Student: What stands out at this site is an aspartate in a target loop, met by three neighbouring residues of the binder. The target is coenzyme A pyrophosphatase from Sulfodiicoccus acidiphilus, possibly one domain of it, and the binder is a 66-residue minibinder.
Target sequence: MKDMNLPYLLSRPIEDDVISEAAVVLLFTDHSFLIIKRRAWKGDPWSGQMALPGGHRKEGETAMEAAVREAEEEVGIRPTIIGSLGIFSPHSKQIRVRVFLSYAEKELPFRTGDEVEWAAWVNESQLTPGQDCFYYNGERIWGMTFRILLTALSPPLGLWIHEHK
Starting binder sequence: MIDVDKMKGKDYKKYRELFEKMSEEELLEVYKQLIEKRKRKNAPNSVFLFIYLVINALRAKYYELF

This is the structural model for those sequences.
Amino acid sequence: MKDMNLPYLLSRPIEDDVISEAAVVLLFTDHSFLIIKRRAWKGDPWSGQMALPGGHRKEGETAMEAAVREAEEEVGIRPTIIGSLGIFSPHSKQIRVRVFLSYAEKELPFRTGDEVEWAAWVNESQLTPGQDCFYYNGERIWGMTFRILLTALSPPLGLWIHEHK
Amino acid sequence: MIDVDKMKGKDYKKYRELFEKMSEEELLEVYKQLIEKRKRKNAPNSVFLFIYLVINALRAKYYELF
């Protein structure tokens, strides 16, 4: 059997060498992941978008510290980091975003912070595919966040992307 | 031999440690079984988690060889 992903995955460099300007965390359970809707306000280029918990690094902060701090500020969860999925970038900008992984056996309670309009544990069955995006209750998940979810959590939806390439 | 159908996401730390002790041949067999399990309808996201951990263990063995 050929697995066209295994040679690529084994050859990738150790990712802690790459400096990122921002970090996010994919908090997931066996059938759900935590997503936020960012509160709309002027001056935020990600205003009102569906996103994973996270944000920009502060001076002197590691990417992991930024992801944990932002998750606590935004959803009241201090995630246990398992590792890194790598670096992703929005199409519109040369910003490097490190994606961390955090698994929980069951959905953790959350409390939204001032920058978050709402948060939800989204079951994968609640997503519907769209043009280069997912929809959750009419909200569009697109861009970098969409690509992260396809990479990590969407075996059934990953087949959809392959077919619509 | 590991039975991938008995692997639970909550036990990932135990399996991470176990994978570190396994041979390359054993890890590749677990990887194959996890890839097949991922194709099943409603496969839990912990399958992705275990694939990630097996790949890290394989990377560590290749790093040791060099």

Tutor: That aspartate is D30. In the starting pose, binder P44, N45 and S46 gather around it at the start of helix 3, while F48 and L49 pack on target F28 next door. Poses and verdicts alike are a model's computations, not measurements, so whether any of these designs binds is unknown. The starting design is the first reference.

Student: The first mutant carries K10→E, R38→K and N42→S. K10, in a loop, packs on target E105. R38, on helix 2, H-bonds to the backbone of target A152 and packs on P155. Loop residue N42 only grazes target H31. How does it fare?

Tutor: It shows a large predicted loss, so the reference stays. E10 still packs on E105, but two negative charges now sit close together, a plausible cost. K38 packs on target S154 without the old H-bond, and S42 touches nothing steadily. The three substitutions come together, so none can be blamed alone.

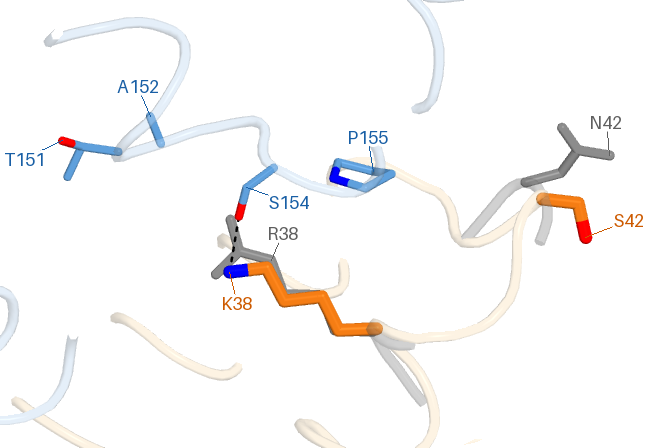
R38→K and N42→S near target T151, A152, S154 and P155, with old side chains gray, new ones orange and target residues blue. The close-ups each come from a single predicted structure, whose polar contacts are dashed; the discussion ignores those that don't recur across predictions.

Student: Next, still from the starting design, come A43→N, L49→I and Y52→H. A43 has no steady contact. L49 packs on target F28, I82 and Y103. Y52, further along helix 3, packs on target G83 and L101 and H-bonds to the backbone of S84.

Tutor: This mutant underperforms the reference by a wide margin in silico. The model finds no placement it trusts, so there are no new contacts to read, and nothing shows which substitution matters most. The reference is unchanged.

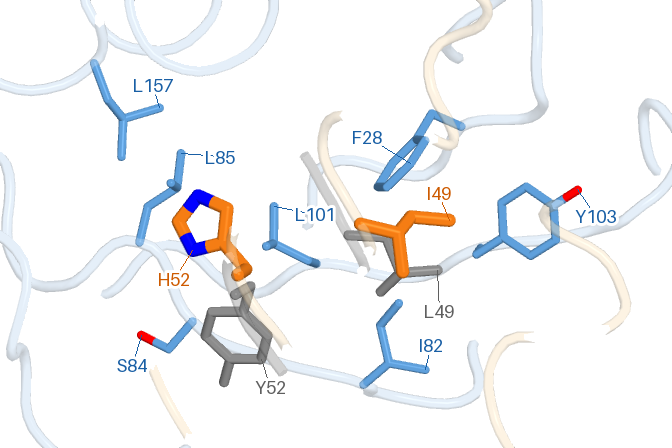
Y52→H and L49→I beside target F28, I82, S84, L85, L101, Y103 and L157.

Student: What about Y31→W, R38→F and P44→N? Y31, on helix 2, packs on target D3 and L6 and H-bonds to D3. R38 has the contacts described before, and P44 packs on D30.

Tutor: The set is predicted to be deleterious, though less severely, and is not kept. W31 holds on to L6 only, N44 packs on D30 and H31, and F38 still packs on P155. One likely factor is that phenylalanine has no polar group to replace arginine's H-bond to the A152 backbone.

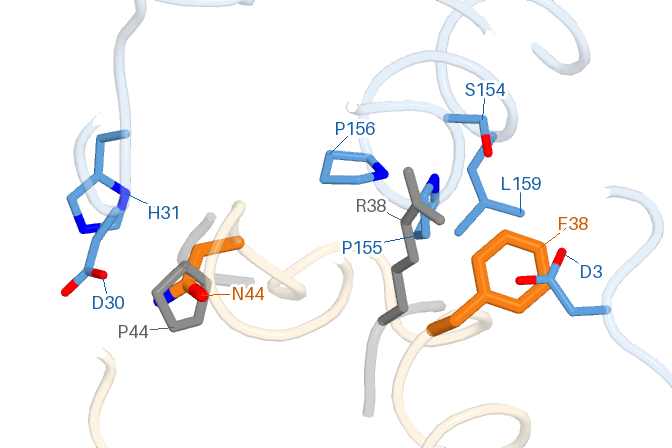
R38→F and P44→N near target D3, D30, H31, S154, P155, P156 and L159.

Student: The next mutant combines A43→N, N45→M and S46→R. N45 packs on target F28, D30 and L153 and H-bonds around T29, D30 and E124. S46 H-bonds to D30 through both its backbone and its side chain.

Tutor: Here there is a clear predicted gain, and all three substitutions carry forward into a new reference. The binder shifts somewhat. M45 gives up its H-bonds and packs on F28, S32 and L153, N43 H-bonds to target H31, and R46 packs on D30 while keeping a backbone H-bond to it. Perhaps an apolar methionine simply suits F28 and L153 better than a polar asparagine does.

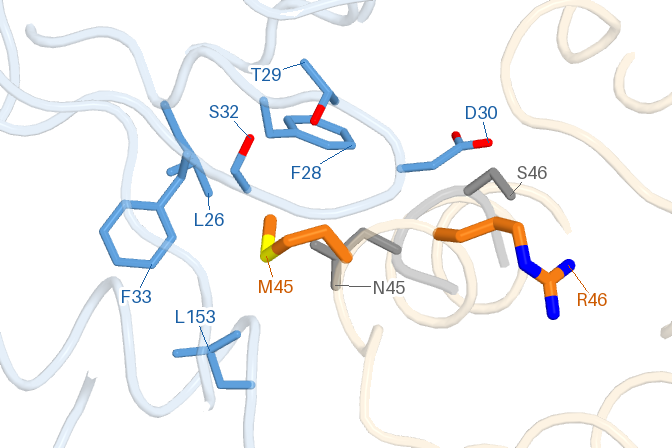
N45→M and S46→R around target L26, F28, T29, D30, S32, F33 and L153.

Student: From that reference, take G9→P, R46→S and Y62→F. Loop residue G9 makes a backbone H-bond to D30, R46 sits on D30 as you describe, and Y62, late in helix 3, packs on target L6.

Tutor: The prediction drops sharply, and the reference holds. P9 packs on target Y103, F62 has no steady contact, and S46 packs on F28 and D30 and H-bonds to D30. Contact with D30 therefore survives, but the positive charge beside it is gone, which may contribute.

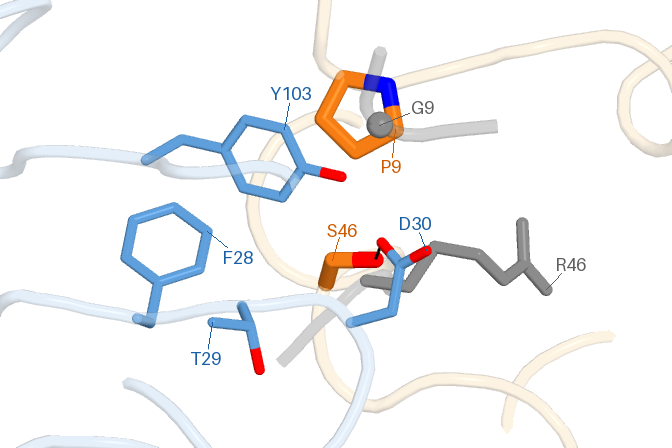
R46→S and G9→P near target F28, T29, D30 and Y103.

Student: And N43→K, R46→K with Y52→H? N43 H-bonds to H31, R46 packs on D30, and Y52 reaches G83, S84 and L101.

Tutor: Together they are predicted to be neutral, so the reference stays as it is. K43 packs on D30 and H31, and H52 keeps only L101. K46 retains both of R46's contacts with D30, plausibly because lysine is also long and positively charged.

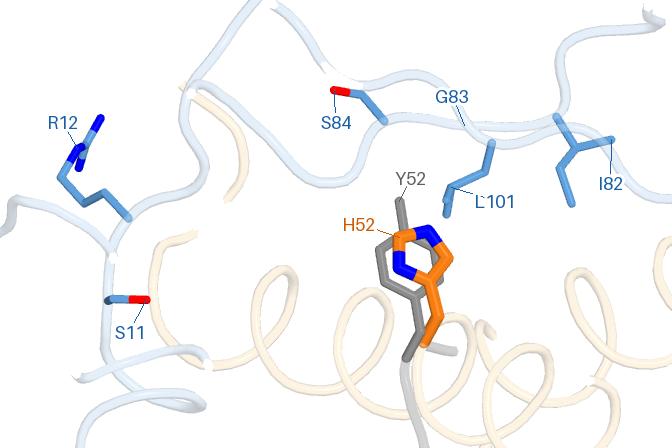
Y52→H beside target S11, R12, I82, G83, S84 and L101.

Student: Another mutant has G9→F, R46→S and Y62→F, differing from an earlier one only in placing phenylalanine, not proline, at position 9. The old contacts are again D30 for G9 and R46, and L6 for Y62.

Tutor: It too is strongly deleterious by prediction, and this time the pose itself becomes unreliable, so the new contacts are unknown. Phenylalanine is far bulkier than glycine, which may be hard to fit in this loop, but R46→S and Y62→F are present in both mutants.

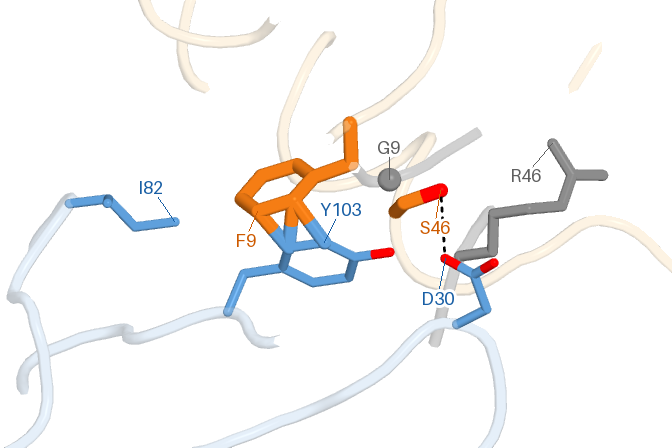
R46→S and G9→F near target D30, I82 and Y103.

Student: Then G9→F appears with M45→T and I55→Y. M45 packs on F28, S32 and L153, and I55, on helix 3, packs on target P7 and L10.

Tutor: Again a large predicted loss, with no dependable pose and no change of reference. Threonine is smaller and more polar than methionine, so T45 may serve the apolar F28 poorly. G9→F and I55→Y remain equally open to suspicion.

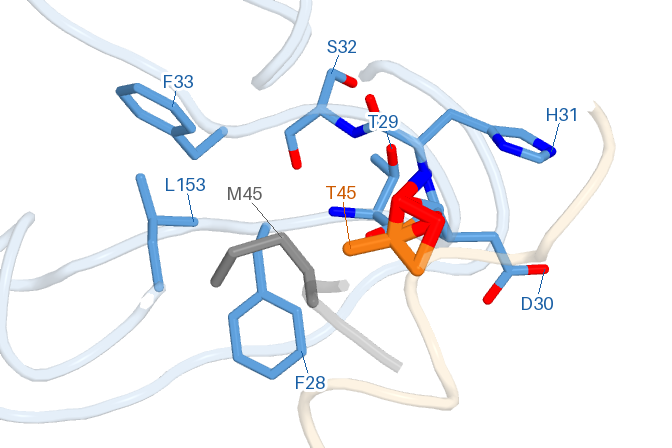
M45→T near target F28, T29, D30, H31, S32, F33 and L153.

Student: Consider N43→D, F48→Y and L49→A. N43 H-bonds to H31, F48 packs on target F28, L85, L101 and A152, and L49 packs on F28 and Y103.

Tutor: In silico it falls far short of the reference, which remains in place, and the model cannot settle the binder on the target. A possible reason is weaker apolar packing, since tyrosine adds a polar hydroxyl and alanine removes most of leucine's bulk. The mutant does not separate the two.

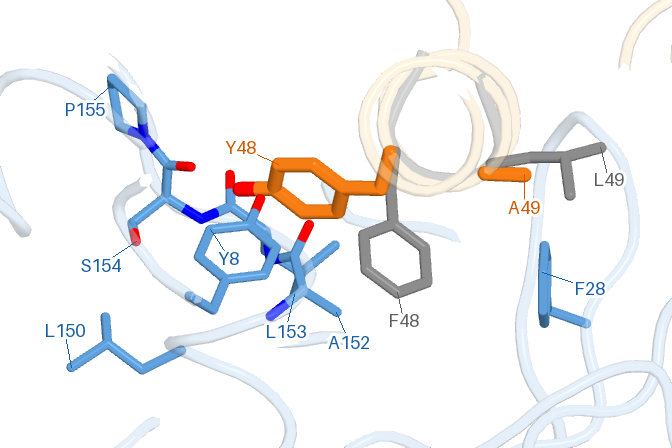
F48→Y and L49→A, laid onto the earlier design's pose, near target Y8, F28, L150, A152, L153, S154 and P155.

Student: What follows from Y12→W, Y62→M and Y63→P? Y12, on helix 1, packs on target I82 and Y103. Y62 packs on L6, and Y63 has no steady contact.

Tutor: Almost nothing changes in the prediction, so the reference is retained. W12 keeps both of Y12's partners, as another large aromatic might, while M62 and P63 touch nothing steadily. The pose shifts, and binder R16 loses its H-bond to the I82 backbone, apparently without a net penalty.

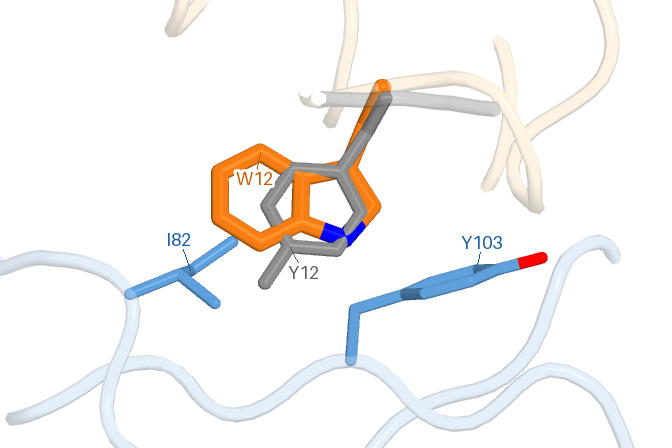
Y12→W against target I82 and Y103.

Student: The next set is G9→N, N43→Q and F48→I. The old contacts are G9's backbone H-bond to D30, N43's H-bond to H31, and F48's packing on F28, L85, L101 and A152.

Tutor: This is a heavy predicted loss, and nothing is carried forward. N9 still H-bonds to D30 and Q43 skims E124, but I48 barely reaches A152 and misses the other three. Isoleucine is smaller than phenylalanine and lacks its ring, which probably leaves the patch underfilled.

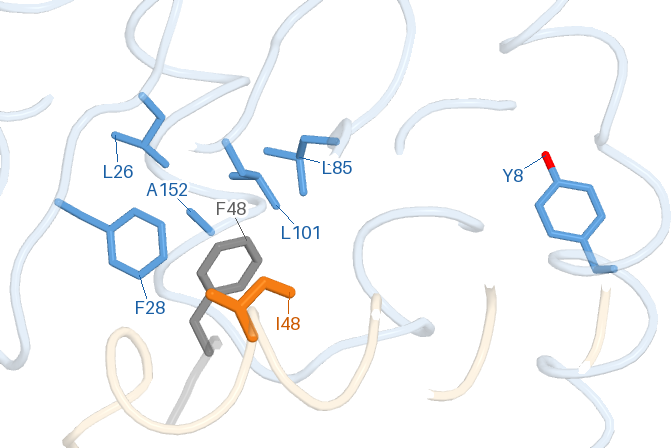
F48→I near target Y8, L26, F28, L85, L101 and A152.

Student: Now K10→R, Y31→N and R46→K. K10 packs on E105 and makes a backbone H-bond to Y103, Y31 now only brushes target P7, and R46 packs on D30 with its backbone H-bond.

Tutor: This mutant outperforms the reference in silico and replaces it, so R10, N31 and K46 all carry forward. K46 keeps R46's contacts, and N31 has no steady one. R10 keeps K10's contacts and adds a salt bridge with E105, a natural pairing of opposite charges that may account for part of the gain.

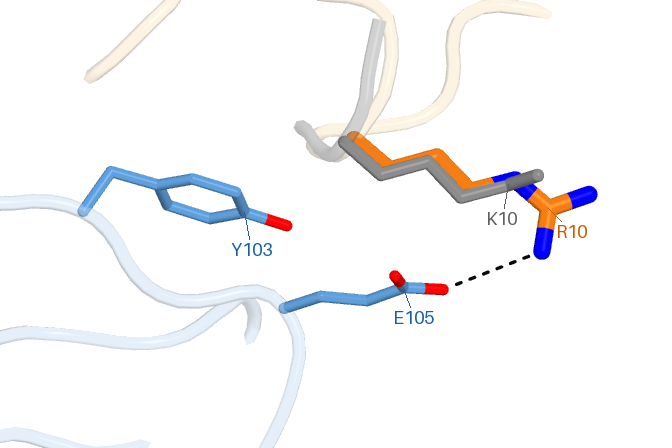
K10→R beside target Y103 and E105.

Student: On the new reference, try F48→K, R59→H and Y63→W. F48 has its four apolar partners, R59 packs on target L10, and Y63 now H-bonds to the L10 backbone.

Tutor: The predicted loss is large, the pose is lost, and the reference stands. Lysine would bring a charge to a patch lined by F28, L85 and L101, a likely mismatch, though the other two substitutions may add to the damage.

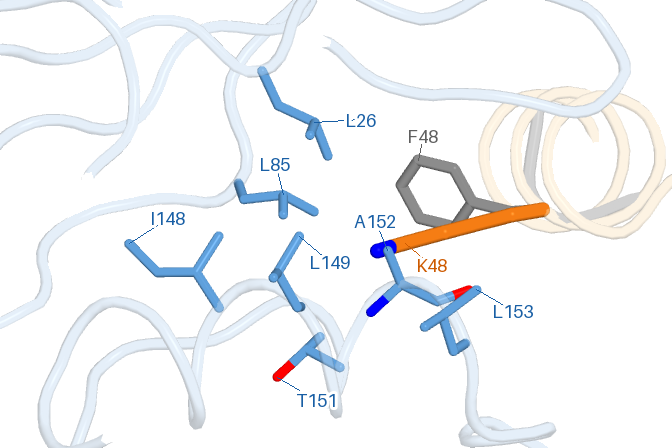
F48→K, laid onto the earlier design's pose, near target L26, L85, I148, L149, T151, A152 and L153.

Student: How about P44→V, N56→R and L58→I? P44 packs on target E124, while N56 and L58, both on helix 3, have no steady contact.

Tutor: It is predicted to be highly deleterious, again without a pose worth reading, and is dropped. The contacts do not explain this: two of the three positions hardly meet the target at all.

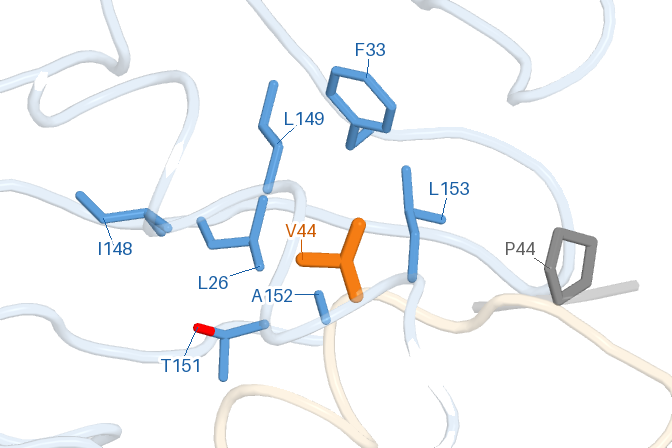
P44→V, laid onto the earlier design's pose, near target L26, F33, I148, L149, T151, A152 and L153.

Student: Next are N43→R, M45→F and Y63→Q. N43 now packs on D30. M45 packs on F28, S32 and F33 and has a backbone H-bond to D30, and Y63 H-bonds to the L10 backbone.

Tutor: There is a predicted loss of moderate size, so the reference keeps its place. Oddly, R43 gains a salt bridge with D30, and F45 packs on more residues, adding H31 and L153. Against that, Q63 touches nothing steadily and binder R38 loses its salt bridge with E124; those lost polar links may outweigh the added packing.

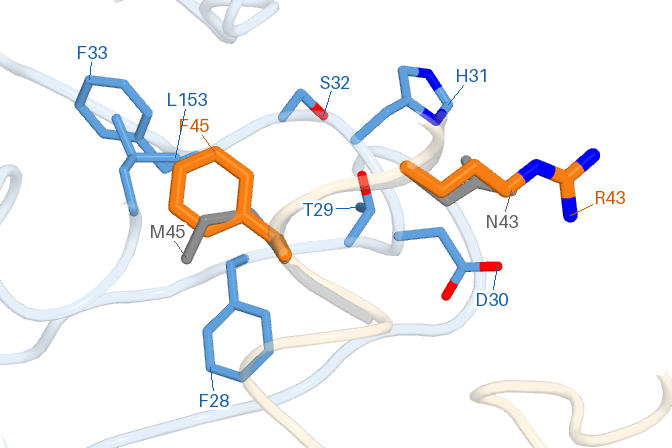
M45→F and N43→R around target F28, T29, D30, H31, S32, F33 and L153.

Student: And R10→L, N43→S and K46→T? R10 has the salt bridge with E105 and a backbone H-bond to Y103, N43 packs on D30, and K46 packs on D30 with a backbone H-bond.

Tutor: The mutant trails the reference badly in silico and is set aside. L10 only packs on E105, S43 barely meets E124, and T46 packs on D30 and Y103 without the backbone H-bond. Two positive charges vanish from beside acidic residues, a reasonable suspect.

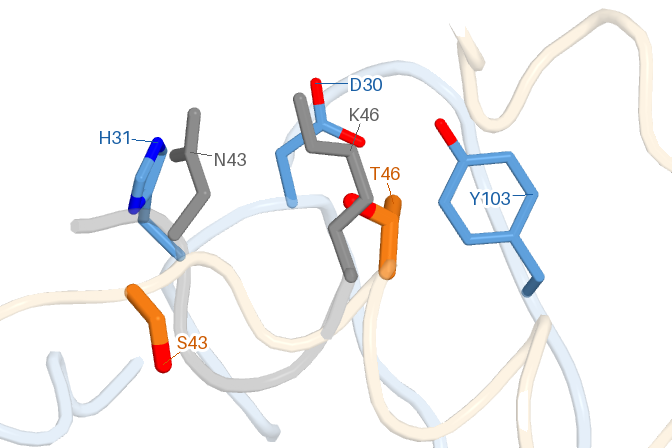
K46→T and N43→S near target D30, H31 and Y103.

Student: Consider R16→K, K41→I and Y63→K. R16, on helix 1, H-bonds to the I82 backbone, loop residue K41 lightly touches E124, and Y63 H-bonds to the L10 backbone.

Tutor: A large predicted loss once more, and the reference is unchanged. None of the three new side chains makes a steady contact, and R38 loses its salt bridge with E124. Losing several polar links at once may explain the drop, though R16's H-bond also disappears in the Y12→W mutant without a net cost.

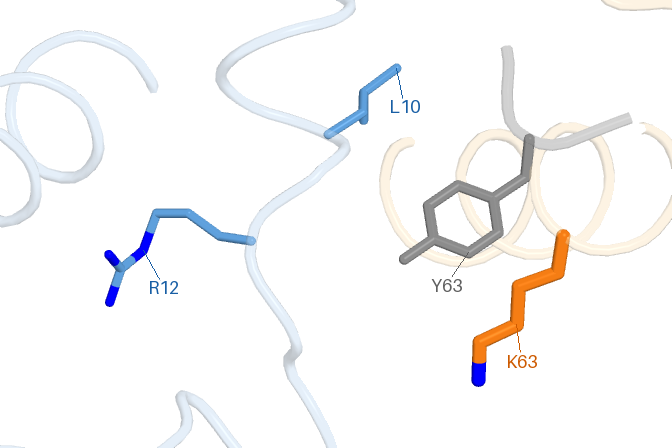
Y63→K near target L10 and R12.

Student: Which design leads overall, then?

Tutor: The current reference, which differs from the start by K10→R, Y31→N, A43→N, N45→M and S46→K. It is predicted to be far better than the starting design, with a confident modelled interface.
Final binder sequence: MIDVDKMKGRDYKKYRELFEKMSEEELLEVNKQLIEKRKRKNNPMKVFLFIYLVINALRAKYYELF

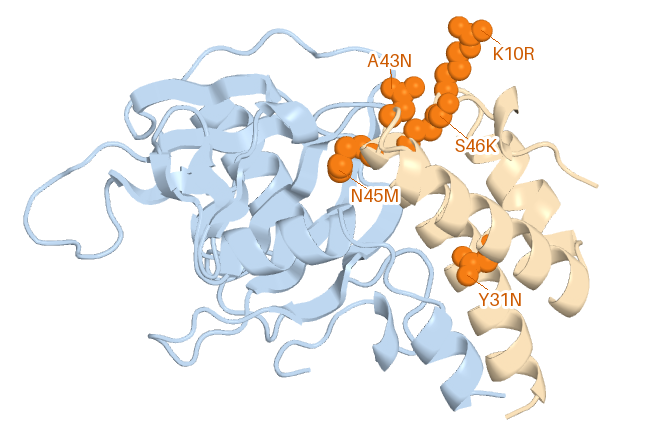
The whole final complex, with the target pale blue, the binder pale orange and the side chains that differ from the start as orange spheres.

Student: What does this target want from a binder?

Tutor: The predictions favor an apolar core flanked by positive charge. At the core, F48 covers F28, L85, L101 and A152; tyrosine, isoleucine and lysine there all come with large losses, so a large, fully apolar aromatic looks best. L49 seems to want to stay leucine, and position 45 favors methionine over asparagine, threonine or phenylalanine. Around it, position 10 favors arginine facing E105, with glutamate and leucine both in poor mutants, and position 46 favors lysine or arginine beside D30 over serine or threonine.

Other lessons are softer. G9 is best left alone, since proline, phenylalanine and asparagine all accompany large losses. R38, P44 and Y63 also look worth keeping, although Y63→P is tolerated in one neutral set. Position 43 is hard to read: asparagine is in the leading design, and lysine is tolerated once. Y12→W and Y52→H each appear in a neutral mutant, so those sites may be more forgiving. What to avoid is negative charge near E105 or D30, and polar or undersized side chains over F28. Because substitutions always arrive in threes, each of these remains a computed tendency, not a proven rule.